# Designing a minibinder against a Flavobacteriaceae DUF1573 protein

The target is a DUF1573 domain-containing protein from Flavobacteriaceae, and the sequence used may be just one domain of it. The site is a surface of strands and neighboring loops that mixes hydrophobic, polar and charged side chains.

Target sequence: MKIILFLCLLPVLIWGQTKDNIDLIELEIKNRKYNFGNVKQDTLISKTFILKNVSKKDIALNMSSTSCICTEAKLNKNKLAPNEEAKLIMKFDTTGKIGESKVYAIIDSNTEQQFYRFLIFGNVIKKE

Starting binder, 64 residues: DVEVMRRAAKEGMPPDDEEFAERVLLINAKVVRKGREEGREKEYRELIKNQDWEAILEIVKEIQ

This is the structural model for those sequences.
């Protein structure tokens, strides 16, 4: 095993090209954002996102963090064989919220990208 | 990451700085991963829930 520094200054171009241009997609995620539009307070917003393993290796997924206690995010499974799909179910409780709202969830993984961010956003209207 | 958490510990979370909040969210995700690797995930999640910025900062220093 050779250290990069001893191989005659390997071209910087290789470093700059590899991760962005070759097999960079390990999880296929068609949508990472959801605009729930205008909702009244005390509405529970729920959105399911799909993550598909499009690599040749097993992928491990773990729930990591959410932006607030008002947000629950759960994975239906933590391990994906090639071509398997996982569902991330994000729920946002609008109780006590008014105005523009954005809530995030982060998934931790063993992929090269490591962390994947999902967003639910919209406007909460005061309940009359 | 250390500089972001140091600011959070000193000044708290800025109310209208979305970029800062997103950076803290990612840092917290790294802290949770470290907790999982060490068998201390519940402890680290409690620090994040309680916004114990000084404790979180010390954990972040160990990641770097």
């Amino acid at each position: 095993m050779k250290i990069i520094l001893f191989l005659c200054l390997l071209p910087v171009l290789i470093w700059g090209q590899t991760k962005d241009n070759i097999d960079l997609i390990e999880l296929e995620i068609k949508n990472r954002k959801y605009n729930f539009g205008n909702v009244k307070q005390d509405t529970l917003i729920s959105k399911t996102f799909i993550l598909k393993n499009v690599s040749k290796k097993d992928i491990a997924l773990n729930m990591s963090s959410t932006s607030c206690i008002c947000t629950e995010a759960k994975l239906n499974k933590n391990k994906l064989a090639p071509n398997e799909e996982a569902k991330l179910i994000m729920k946002f409780d609008t109780t006590g919220k008014i105005g523009e709202s954005k809530v995030y969830a982060i998934i931790d993984s063993n992929t090269e990208q490591q962390f994947y961010r999902f967003l639910i956003f919209g406007n909460v209207i005061k309940k009359e | 990451d250390v500089e972001v958490m140091r600011r959070a510990a000193k000044e708290g979370m800025p109310p209208d700085d979305e970029e800062f909040a997103e950076r803290v969210l990612l840092i917290n995700a790294k802290v949770v991963r470290k907790g999982r690797e060490e068998g201390r995930e519940k402890e680290y999640r409690e620090l994040i829930k309680n916004q114990d910025w000084e404790a979180i900062l010390e954990i972040v220093k160990e990641i770097q």

The target's strands contribute N62 through S65, K102, Y104, I106, D108, S109, F115 and R117, and its loops add T66, S67 and Q114. The binder meets them mainly with helix 2. None of these binders has been made or tested, so all structures and binding effects are predictions.

Each design adds one mutation to the reference, meaning the best binder so far, initially the starting sequence.

## Helix 2 along the target's strands

The first design, A29L, is predicted to underperform the reference by a wide margin. The binder's A29 sits against target I106 and F115 and makes a backbone hydrogen bond with target S64. With leucine, the complex cannot be modelled reliably, which suggests that the larger side chain has no room.

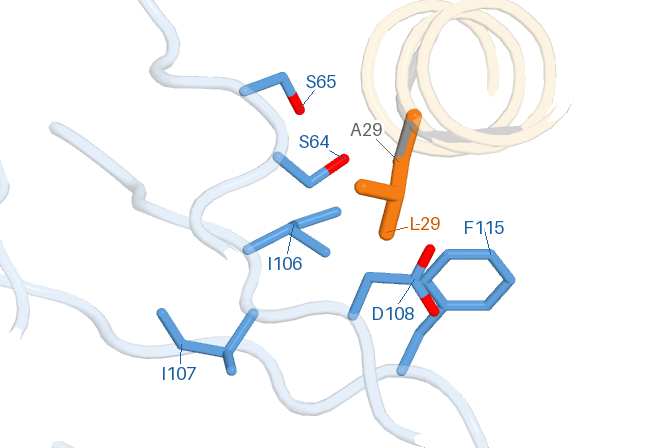
A29L laid onto the reference pose near target S64, I106 and F115, with the old side chain gray, the new one orange and target residues blue. In every panel, a dashed line is a polar contact in that particular model; the description keeps to bonds found in a majority of the models.

For this target, K30V is expected to be a worse binder than the reference. The binder's K30 leans on target F115, presumably through the hydrocarbon part of its side chain. Valine is shorter and less comfortable in a helix, but the variant's placement is too uncertain to tell whether either matters.

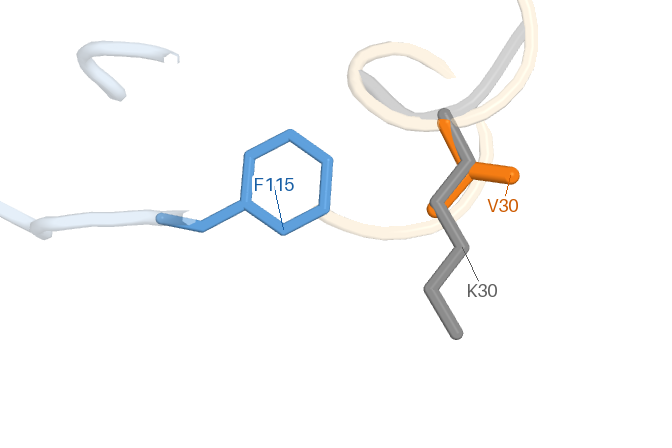
K30V beside target F115.

R33M probably impairs binding, going by the prediction. The binder's R33 touches target D108, Q114 and F115, with a salt bridge to D108 and a hydrogen bond to Q114. Methionine still touches D108 and F115 but makes neither polar interaction, so arginine's charged tip appears to matter.

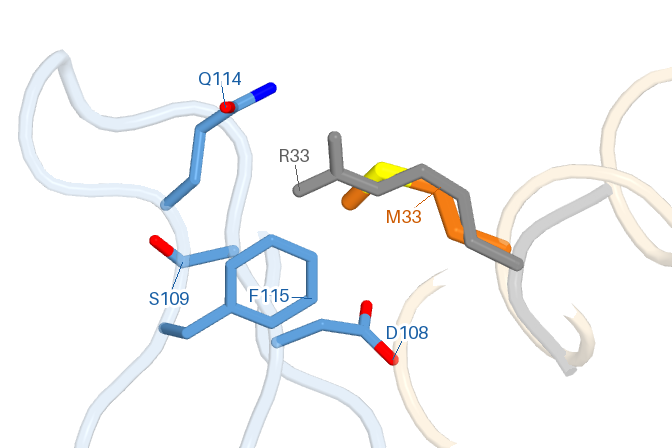
R33M with target D108, S109, Q114 and F115.

With L25M, predicted binding goes down. The binder's L25 nestles among target S65, T66, Y104 and I106. Methionine also reaches target S67 and A105, but the backbone hydrogen bond with S65 disappears, as does the bond from binder R36 to the target's M63 backbone. Touching more residues does not necessarily mean fitting better.

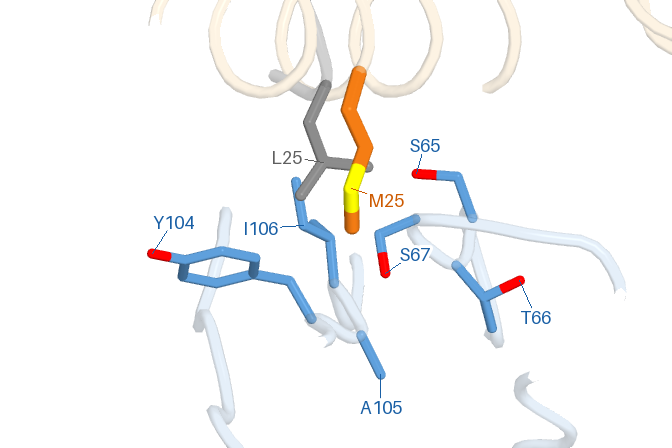
L25M among target S65, T66, S67, Y104, A105 and I106.

E22L outperforms the reference by a wide margin in the prediction. The binder's E22 touches target Y104 and hydrogen-bonds to it, whereas leucine lies against both Y104 and R117. An aromatic ring and an arginine's stem offer nonpolar surface, which leucine can plausibly cover without the cost of stripping water from a charge. Binder R36 loses its bond to target M63 here too, so that bond looks dispensable. E22L is carried forward in the new reference.

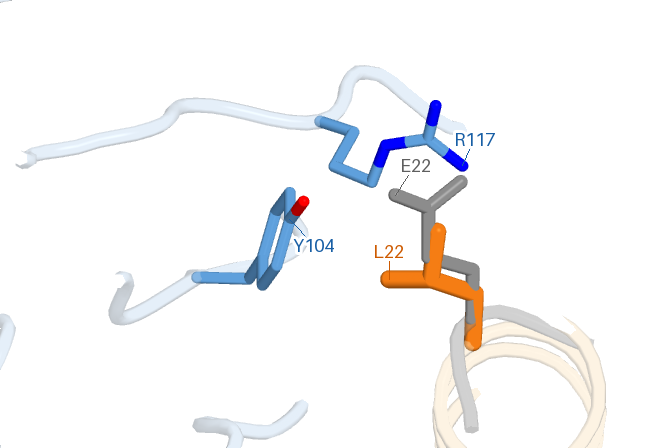
E22L beside target Y104 and R117.

A29T is modelled as a much worse binder than the reference. Threonine keeps alanine's contacts with target I106 and F115 and presses against S64, but the backbone hydrogen bond with S64 is gone, along with the one between binder L25 and target S65. Even a small branched side chain may keep the helix from seating properly.

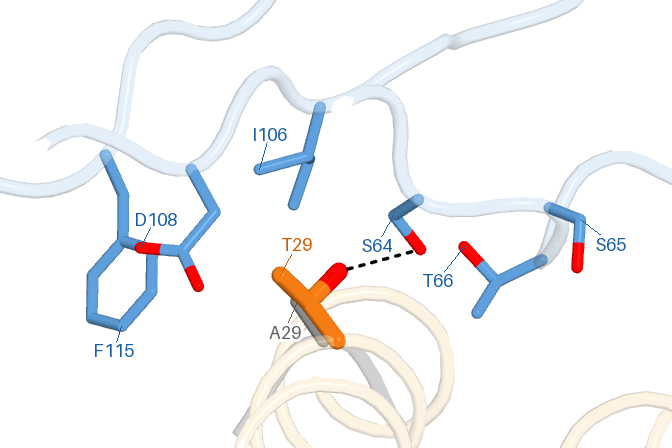
A29T with target S64, I106 and F115 among the surrounding residues.

## Helices 1 and 3, away from the site

K10R probably makes no real difference to predicted binding. Neither lysine nor arginine at this helix 1 position makes lasting contact with the target. A hydrogen bond from binder R33 to the target's S109 backbone drops out with no evident cost. The reference keeps K10.

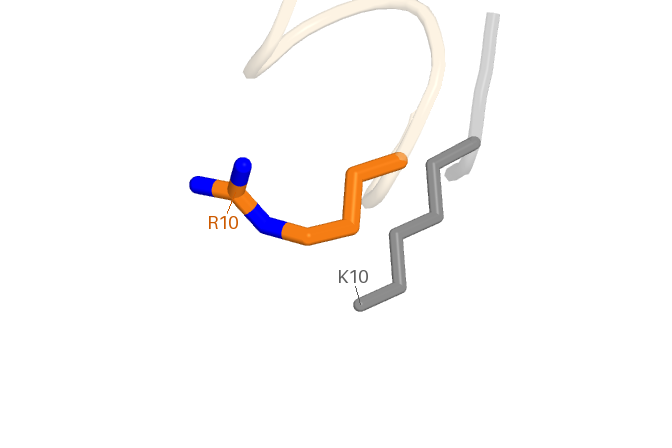
K10R, with no target residue close enough to draw.

For K42E, predicted binding stays about level. This mutation reverses a charge on helix 3, but neither side chain engages the target consistently, which likely explains the indifference. It is not carried forward.

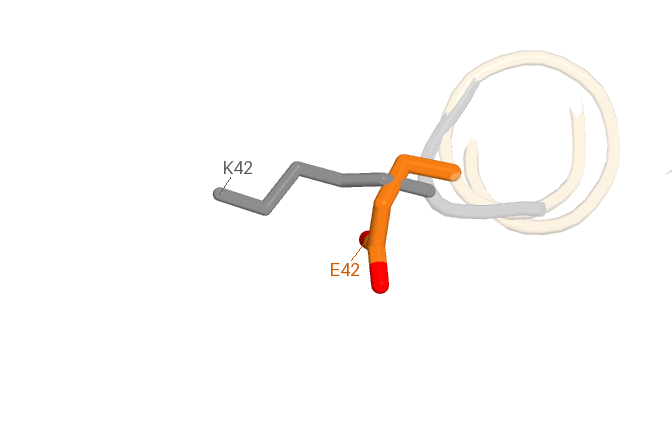
K42E, with no target residue in drawing range.

## The helix 2 face over target Y104 and I106

A29F is predicted to fall far short of the reference, and yields no dependable arrangement of the two proteins. An aromatic ring might seem a natural partner for target I106 and F115, but alanine's methyl group apparently fills the available space already.

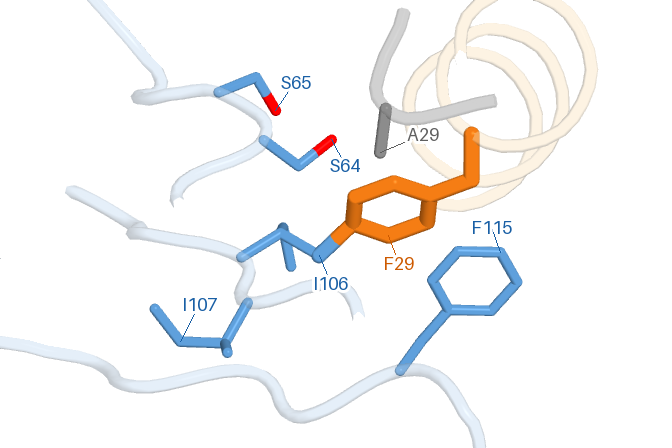
A29F near target S64, S65, I106, I107 and F115.

L25Q is expected to make a worse binder than the reference. Glutamine stays against target I106 and hydrogen-bonds to R117 and the Y104 backbone, but gives up leucine's contacts with S65 and T66. Binder L22 gains a backbone hydrogen bond with target R117, while binder A29 loses its bond with S64. Taken with L25M, this suggests that leucine's branched, nonpolar shape fits better than a longer, flexible chain, even one that adds hydrogen bonds.

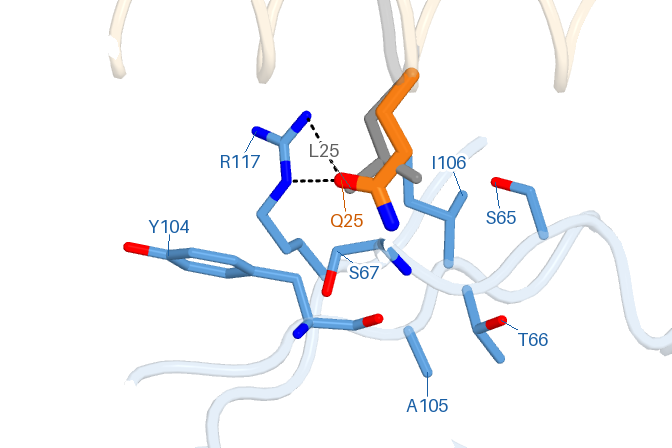
L25Q with target S65, T66, Y104, I106 and R117 among its neighbors.

A29M probably impairs binding severely, according to the prediction. No trustworthy complex emerges to replace the one with alanine against target I106 and F115. Methionine can bend around obstacles, so the trouble at this position seems to be size more than rigidity.

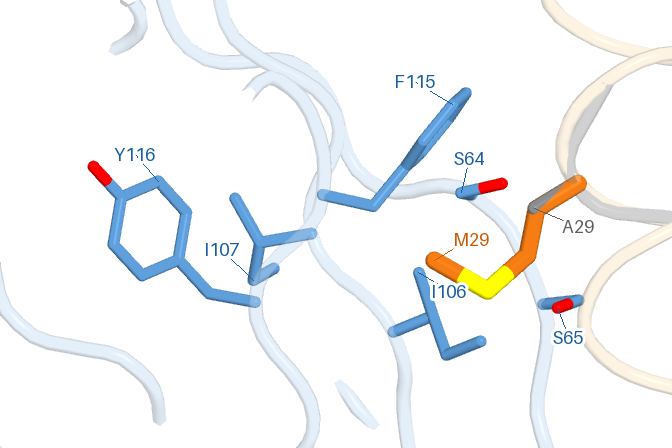
A29M laid onto the reference pose near target S64, I106 and F115.

With A29K, predicted binding drops sharply, and the binder's position is again unresolved. Lysine brings both length and charge to where alanine meets the target's hydrophobic I106 and F115. Since the uncharged replacements also fare badly, bulk is the simplest shared explanation.

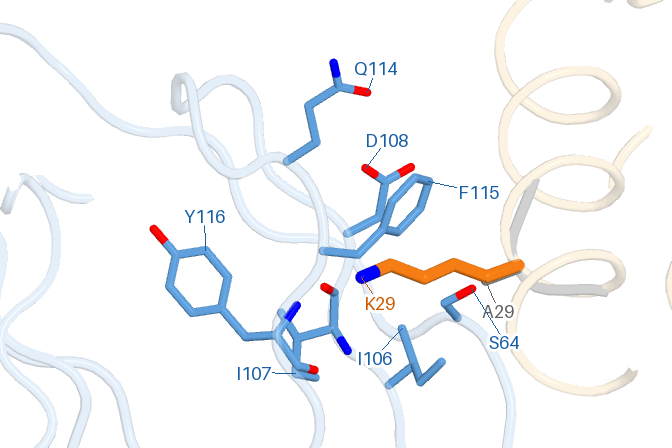
A29K laid onto the reference pose near target S64, I106, D108 and F115.

L22A underperforms the reference in the prediction. Leucine covers target Y104 and R117, whereas alanine only grazes R117, and binder E18 loses its hydrogen bond to Y104. The benefit of leucine therefore seems to depend on having enough side chain to cover this patch.

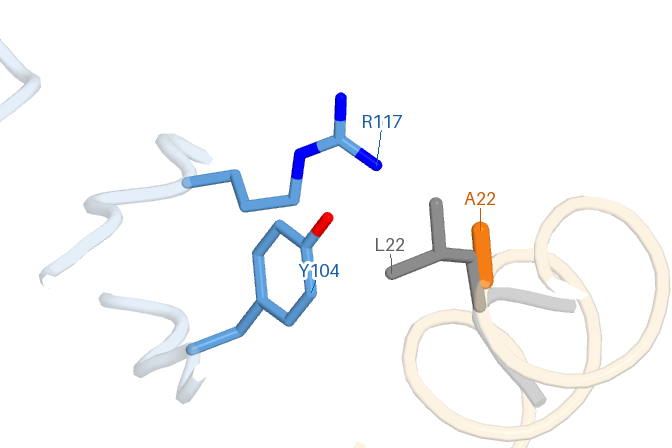
L22A beside target Y104 and R117.

## The flanks of the interface and helix 4

V32L is modelled as a better binder than the reference. The binder's V32 hardly reaches target M63 and S64, while the longer leucine rests against S64 and S65. Binder L25 gains contact with target S67, and binder R36 with target D108, although binder A29 loses its backbone hydrogen bond with S64. Leucine likely fills a gap at the edge, and its greater preference for helices may help too. V32L joins E22L in the reference.

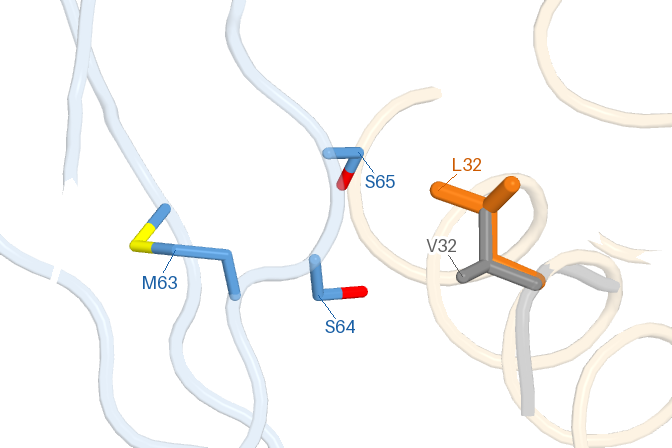
V32L alongside target M63, S64 and S65.

L22T probably weakens binding, as predicted against this updated reference. Threonine touches and hydrogen-bonds to target R117 but loses leucine's contact with Y104. Binder E18 trades its hydrogen bond to Y104 for simple contact and gains a salt bridge with R117. Binder L25 loses its backbone bond with target S65, and binder A29 its contact with I106. The new polar interactions apparently cannot make up for the lost packing.

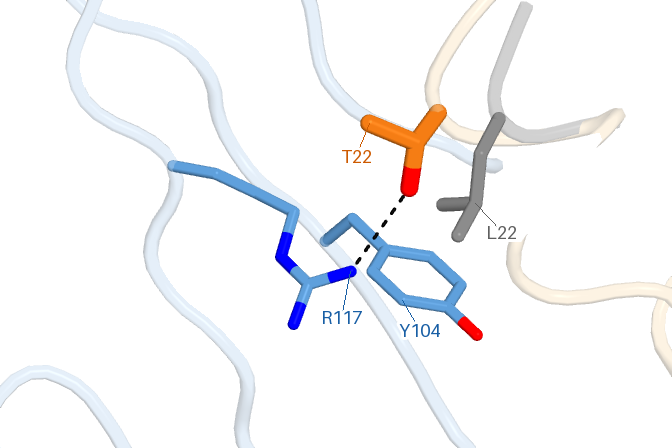
L22T beside target Y104 and R117.

For I63M, predicted binding is essentially unchanged. This binder position lies on helix 4, and neither isoleucine nor methionine stays in touch with the target. The reference keeps I63.

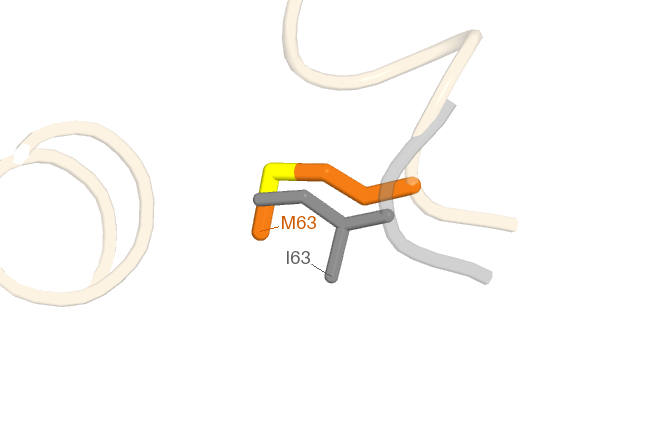
I63M, with no target residue near enough to show.

## The interface as a whole

The best design carries E22L and V32L. It is predicted to bind far better than the starting binder, and its interface is modelled with confidence.

Final binder: DVEVMRRAAKEGMPPDDEEFALRVLLINAKVLRKGREEGREKEYRELIKNQDWEAILEIVKEIQ

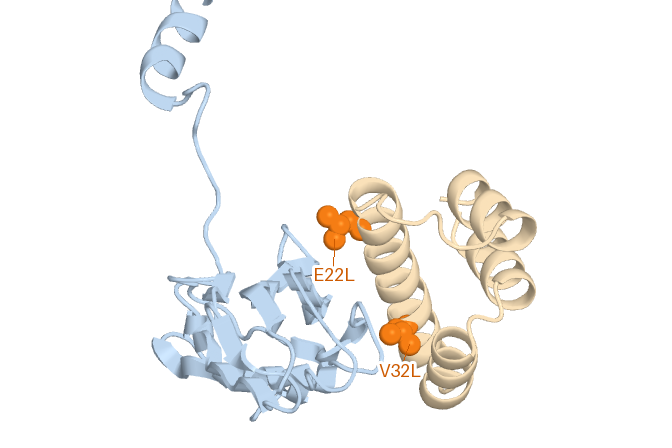
The final complex, with the target pale blue, the binder pale orange and the side chains that differ from the start as orange spheres.

The predictions favor a helix with a largely nonpolar face whose side chains are sized to the target's surface. That means leucine at binder position 22 over target Y104 and R117, leucine at 25 between the S65 to S67 stretch and Y104 and I106, and leucine at 32 against S64 and S65. Position 29, facing target I106 and F115, does best as alanine. Binder L26 and K30 also touch F115, and lysine is preferred to valine at 30.

Charged residues frame this face. Binder R33 is favored for its bonds to target D108 and Q114. Binder E18 pairs with target K102 and Y104, R36 with D108, and R45 with the backbone of M63 and S64, though these three binder residues were never varied.

The predictions argue against anything larger than alanine at binder position 29, small or polar side chains at 22, methionine or glutamine at 25, and removing the arginine at 33. The mutations tried away from the interface, at 10, 42 and 63, offer no predicted gain.